# A minibinder against the TrmB N-terminal domain-containing protein

The surface this binder covers is a largely hydrophobic face, formed by a long helix with charged residues along its edge and by a strand pair and helix near the N-terminus. It belongs to a transcription regulator TrmB N-terminal domain-containing protein from Sulfolobaceae. The 94-residue minibinder meets it mainly through its own helices 2 and 3.

Target sequence: MQSQTENQITLPDGRVVNILDVVGFLYGLTGRDIEVLKLLIKSAQPLTMEDISKKLGITKSVVNKSILNLEKKGIIIKEKIETSKKGRRAYAYKADFQALSKKVVNDLDQFMKNIKSKIVIVTGMKIEKSNKS

Starting binder: NNFDFPLDTSGLSPAQKEAWRRVQRAKDDYANASDEIEVKGSALINYFNRLSELVRQIREEDSYNGKAITEVGLIAIRIREALFELARAKAARQ

Computed backbone of the complex, before any changes:
């Protein structure tokens, strides 16, 4: 609740954006991936693929694709959970908004370094050296 | 105007506020720079450098501010778009 209000920005055109829009851009996430991520951030408890499938009204196959992409990029955490059914292995997934925000700051720094090198190539200009002094 | 984002700086440290002011000055300089590719490119690089300084200050202080990170991310995305426009303009002059 608090994270949603504190982390929203209203653009001059009235659009409301938040850190998840930046996350989608930085990590190449689909709209579906963002929907899964939003659900995991909102949830007080880790969710199974079945839970996500039911809450979003999509198949587990679609959920699995998003979960694999999000997990590969270090955005969500996979947890082994205890189930009432003997011998079943079950996994649940969670997202920690604070950990994600810290990751975004770190990765944004790298993203910006990559852009700087491309600006130099396009413009033919030397990299500014003032930061070294 | 593509870079006009309202930022509530009340949650920023003094060092972060100063870095933000430098970002805003660089934005204005870029907006006012002539359309010559070298001039616009130089202003864009300066704008990017001031933004990078703000990102590093936030990271160094480990003082998460979701609004500030979102603003910086949106500005970084717009700077990348401006780079593509400059690349297109350069190619068209060839």
């Amino acid at each position: 609740m608090q994270s949603q209000t504190e982390n929203q920005i209203t653009l001059p055109d009235g659009r409301v954006v938040n850190i998840l829009d930046v996350v989608g851009f930085l990590y190449g996430l689909t709209g579906r991936d963002i929907e899964v991520l939003k659900l995991l951030i909102k949830s007080a408890q880790p969710l199974t693929m079945e839970d996500i499938s039911k809450k979003l009204g999509i198949t587990k196959s679609v959920v699995n694709k998003s979960i694999l992409n999000l997990e590969k990029k270090g955005i969500i955490i996979k947890e082994k959970i205890e189930t009432s059914k003997k011998g079943r292995r079950a996994y649940a997934y969670k997202a920690d908004f604070q950990a994600l925000s810290k990751k975004v700051v770190n990765d944004l720094d790298q993203f910006m370094k990559n852009i700087k090198s491309k600006i130099v190539i396009v413009t033919g200009m030397k990299i500014e050296k003032s930061n070294k002094s | 105007n593509n870079f006009d984002f309202p930022l509530d700086t009340s949650g920023l440290s003094p060092a972060q506020k100063e870095a933000w002011r430098r970002v805003q000055r660089a934005k204005d300089d870029y907006a006012n720079a002539s359309d010559e590719i070298e001039v616009k490119g130089s202003a864009l690089i300066n704008y990017f450098n001031r933004l990078s300084e703000l990102v590093r200050q936030i990271r160094e202080e480990d003082s998460y501010n979701g609004k500030a990170i979102t603003e910086v991310g949106l500005i970084a995305i717009r700077i990348r778009e401006a780079l593509f426009e400059l690349a297109r303009a350069k190619a068209a002059r060839q």

All structures and binding effects here are computed predictions, not experimental measurements. Each round mutates the parent sequence, meaning the best binder so far, and is compared with it.

## Helix 3 and the hydrophobic face

Round 1. Binder N46 only grazes target E128, while R80 lies against target F25, F111 and I115. What do N46D and R80M do together?

Prediction: Computed binding is essentially unchanged, and the parent sequence stays. D46 has no stable partner, and M80 keeps only target F111. The arginine's wider contacts seem dispensable, though shifts elsewhere may compensate.

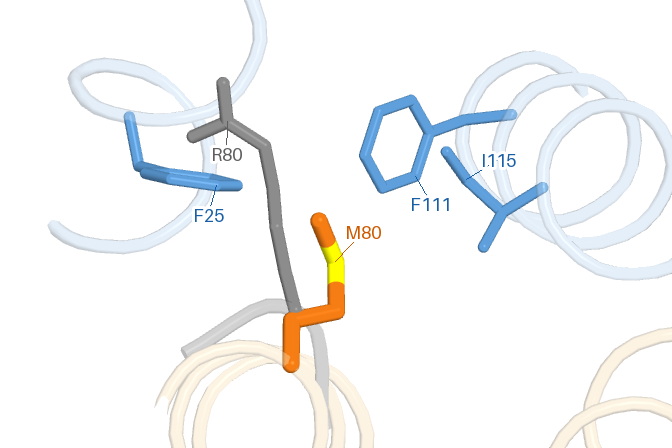
R80M beside target F25, F111 and I115, with the old side chain gray, the new one orange and target residues blue. In every panel, a dashed line is a polar contact in that particular model; the discussion ignores those that don't recur across predictions.

Round 2. Binder L74 lightly brushes target L11, V17 and V22. How does L74S fare?

Prediction: It is predicted to bind far worse, and no reliable complex emerges. Such light contacts hardly explain the loss, but leucine may shield this nonpolar patch or stabilize helix 3 better than serine.

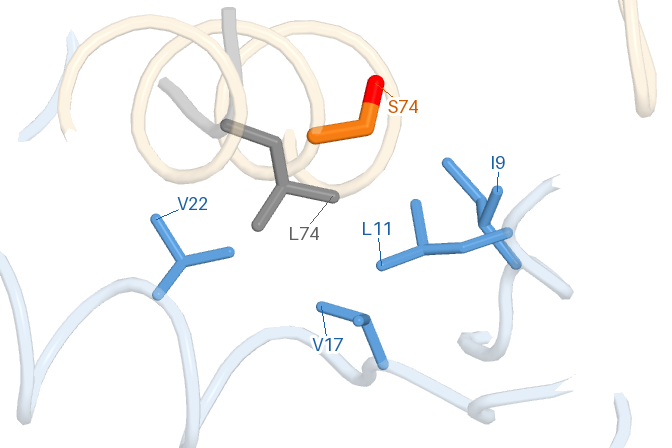
L74S near target I9, L11, V17 and V22.

Round 3. On binder helix 2, F48 rests against target M112, I115 and K116. What follows from F48E?

Prediction: Computed binding drops sharply, leaving the binder's placement uncertain. Burying a carboxylate beside methionine and isoleucine probably costs more than the nearby lysine can repay.

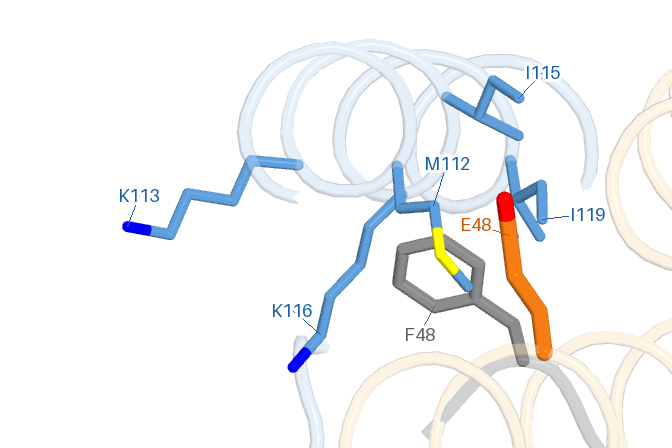
F48E laid onto the parent's pose, with target M112, I115 and K116.

Round 4. Binder A76, on helix 3, touches target F111. What is the effect of A76V?

Prediction: The variant performs about the same in silico and is not kept. Valine reaches target L108 and M112 as well as F111, so there appears to be room here, but the added contacts bring no clear benefit.

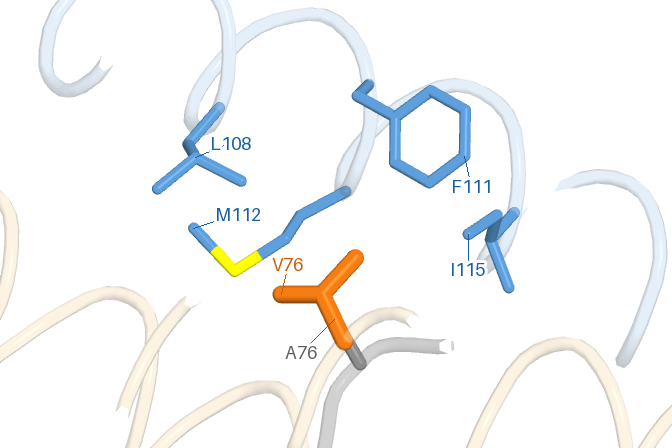
A76V among target L108, F111, M112 and I115.

Round 5. Binder G73, also on helix 3, makes faint contact with target V22 and L108. What happens with G73E?

Prediction: The mutation is predicted to weaken binding greatly, and the model finds no convincing arrangement. Glycine probably lets the helix approach closely, whereas glutamate would force bulk and charge into a nonpolar gap.

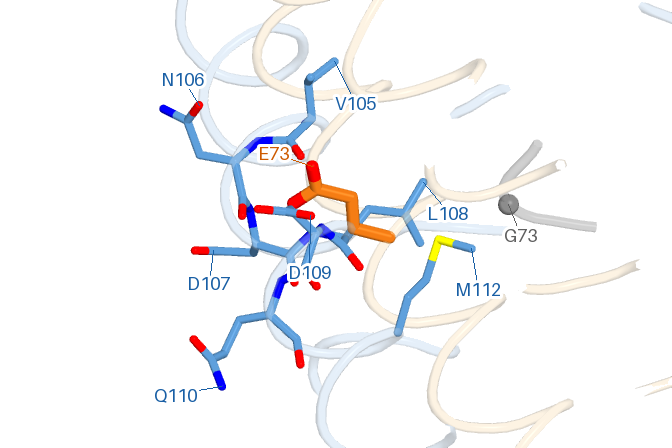
G73E overlaid on the parent's pose, near target V105, L108, D109 and M112.

## Helix 2 and the target's long helix

Round 6. Binder F48 meets target M112, I115 and K116, and Y64, in the loop after helix 2, meets target S101. How do F48N and Y64N perform together?

Prediction: The pair underperforms badly in silico, with no dependable bound structure. Exchanging two rings for small amides likely removes nonpolar packing. That fits round 3, although neither mutation can be blamed alone.

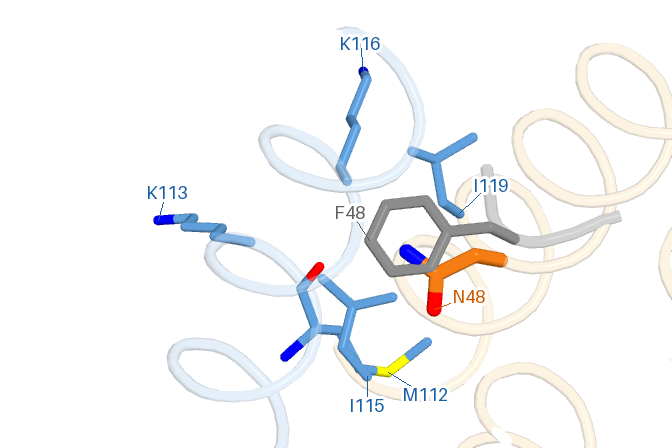
F48N placed on the parent's pose, beside target M112, I115 and K116.

Round 7. Binder V55, on helix 2, sits against target D109 and M112. What does V55L do?

Prediction: Computed binding goes up substantially, and V55L enters the parent sequence. Leucine retains both contacts and adds target V105 and L108, while binder I58 and R59 release V105. The longer side chain probably fills hydrophobic space that valine cannot reach.

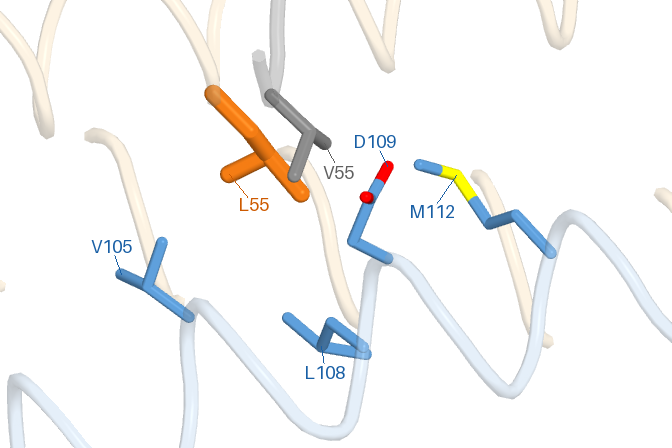
V55L with target V105, L108, D109 and M112.

Round 8. Binder F48 now contacts target M112, I115, K116 and I119, while L83 on helix 3 contacts target K118, I119 and V122. What comes of F48W with L83F?

Prediction: This variant is predicted to bind worse. W48 hydrogen-bonds to the backbone of target M112 but loses both isoleucines, and F83 keeps only target I119. The larger rings may fit this surface poorly, though their effects cannot be separated.

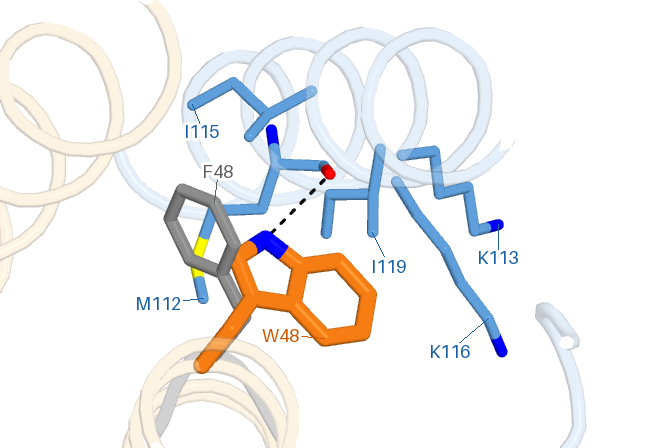
F48W beside target M112, I115, K116 and I119.

Round 9. Binder N49, on helix 2, hydrogen-bonds to target K116. How does N49E compare?

Prediction: It is predicted to weaken binding severely. E49 forms a salt bridge with target K116, but the bridge between binder D62 and target K102 disappears, as does packing of binder T70 on target I19 and binder A76 on target M112. The local contact does not explain the result; the binder may sit less well overall.

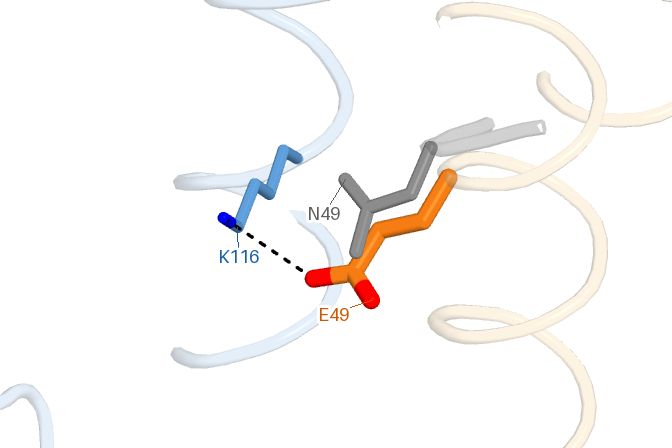
N49E next to target K116.

Round 10. Binder L55 nestles among target V105, L108, D109 and M112. What does L55D bring?

Prediction: Computed binding falls steeply, and no trustworthy pose remains. Aspartate is short and charged, and would likely repel target D109. Together with valine and leucine, it suggests that this site rewards nonpolar reach.

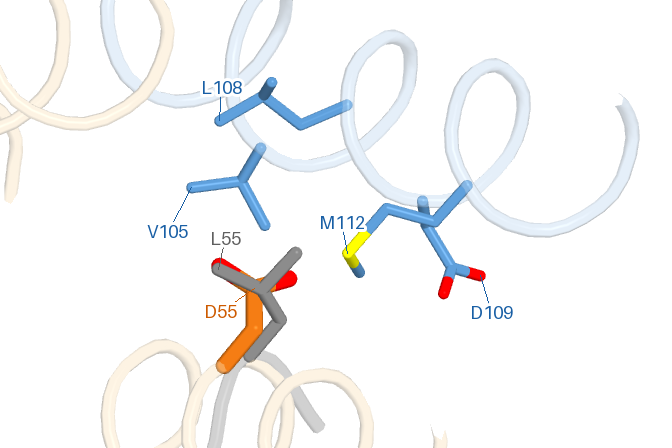
L55D superimposed on the parent's pose, with target V105, L108, D109 and M112.

Round 11. Late in helix 2, binder R59 hydrogen-bonds to target N106 and forms a salt bridge with target D109. What is the result of R59Y?

Prediction: The variant underperforms by a wide margin in silico. Tyrosine leans on target K102 and N106 but makes neither polar interaction, suggesting that packing cannot replace arginine's charge and hydrogen bonding.

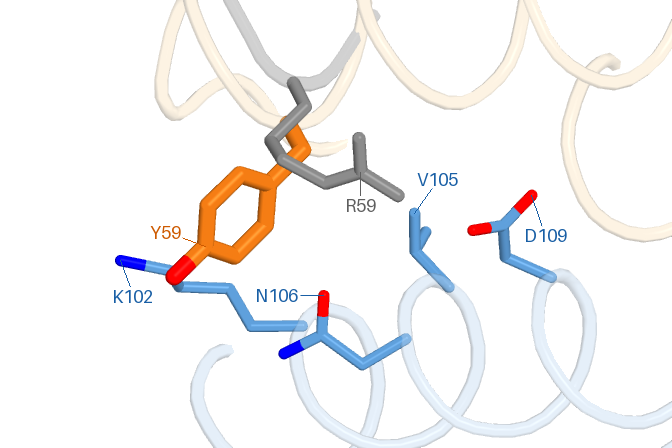
R59Y near target K102, V105, N106 and D109.

Round 12. Binder D4, in the N-terminal loop, skims target P12, and S52 on helix 2 hydrogen-bonds to target D109. What about D4M with S52Y?

Prediction: The pair is predicted to bind much worse. M4 finds no lasting contact, while Y52 keeps the hydrogen bond and presses against target D109, M112 and K113. Binder N49 and D62 lose their polar links to target K116 and K102. Tyrosine may wedge the helices apart, but D4M could also contribute.

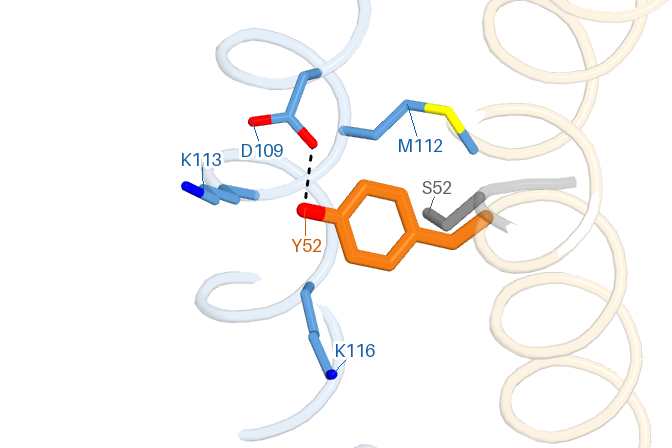
S52Y with target D109, M112, K113 and K116.

## The target's N-terminal region and the adjoining face

Round 13. Binder E71, on helix 3, lies against target I9. How does E71V perform?

Prediction: It is predicted to strengthen binding and joins V55L in the parent sequence. Valine still touches target I9, and binder R80 picks up contact with target F25. A nonpolar neighbor plausibly suits isoleucine better than a carboxylate does.

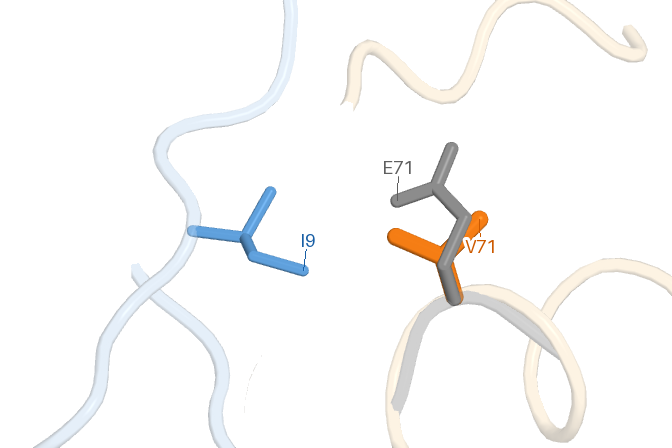
E71V beside target I9.

Round 14. Binder L74 has glancing contact with target L11, V17 and V22, and A76 meets target F111 and M112. What follows from L74P with A76M?

Prediction: Computed binding goes down dramatically, without a credible complex to inspect. Proline likely disrupts helix 3, and methionine may overfill a space that accepts valine. Either or both could be responsible.

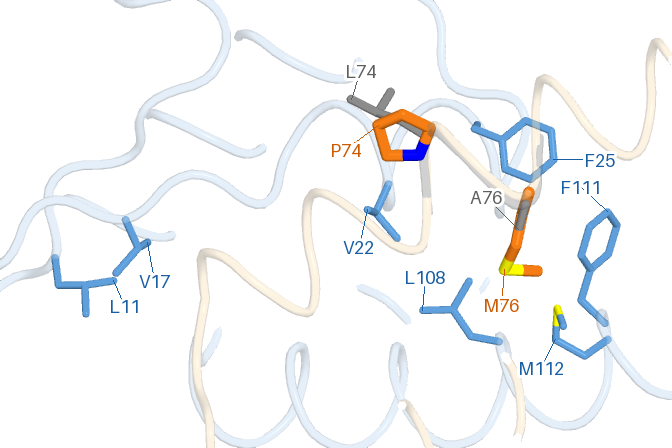
L74P and A76M with target L11, V17, V22, F111 and M112.

Round 15. Binder F48 contacts target M112, I115, K116 and I119, while G66, at the start of helix 3, scarcely reaches target N7 and I19. What do F48L and G66P do?

Prediction: The variant outperforms the parent sequence in silico, and both mutations are carried forward. L48 keeps target M112, I115 and K116, and P66 settles against target N7 and F97. Binder L44 and L74 gain packing, while L55 and R80 lose some. Leucine preserves nonpolar character and proline often suits a helix's first turn, so either may help, but the credit cannot be divided.

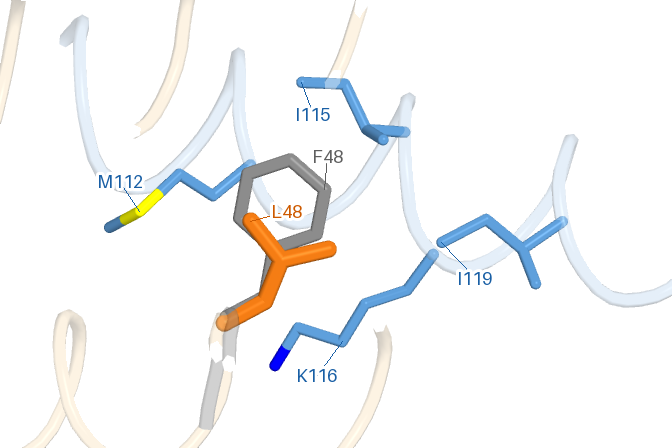
F48L among target M112, I115, K116 and I119.

Round 16. In the N-terminal loop, binder F5 rests on target L11. What is the effect of F5Y?

Prediction: Computed binding holds about level, so the parent sequence stands. Tyrosine keeps the contact with target L11, and its hydroxyl apparently adds little.

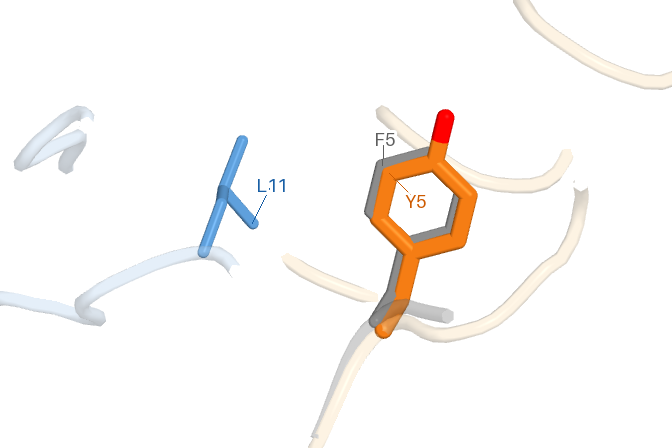
F5Y next to target L11.

## The whole interface

The best design carries F48L, V55L, G66P and E71V, and is predicted to bind far better than the start, with a confidently modelled interface.

Final binder: NNFDFPLDTSGLSPAQKEAWRRVQRAKDDYANASDEIEVKGSALINYLNRLSELLRQIREEDSYNPKAITVVGLIAIRIREALFELARAKAARQ

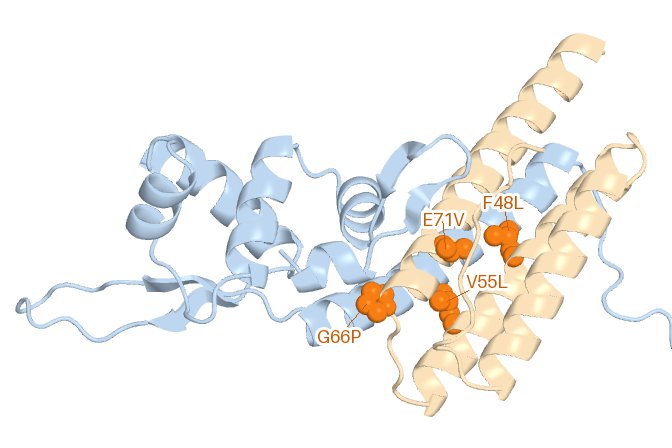
The final complex, with the target pale blue, the binder pale orange and side chains that differ from the start as orange spheres.

The predictions favor a binder that covers target V105, M112 and I115 with medium-sized hydrophobic side chains. Leucine at binder position 55 has the clearest support, and position 48 accommodates leucine or phenylalanine. On helix 3, they favor valine at 71 beside target I9, glycine at 73, leucine at 74, and alanine or valine at 76. Proline at 66 is supported only in combination with L48.

Along the polar edge, the models favor keeping binder R59 paired with target N106 and D109, and neutral N49 hydrogen-bonded to target K116. Binder positions 5, 46 and 80 tolerate the substitutions tried.

The predictions argue against acidic residues at binder positions 48, 49, 55 and 73, serine at 74 and tyrosine at 59. With less certainty, because the mutations come in pairs, they also disfavor proline in the middle of helix 3 and bulkier aromatic replacements at 48, 52 and 83. A new salt bridge or hydrogen bond need not raise computed binding when the surrounding fit suffers.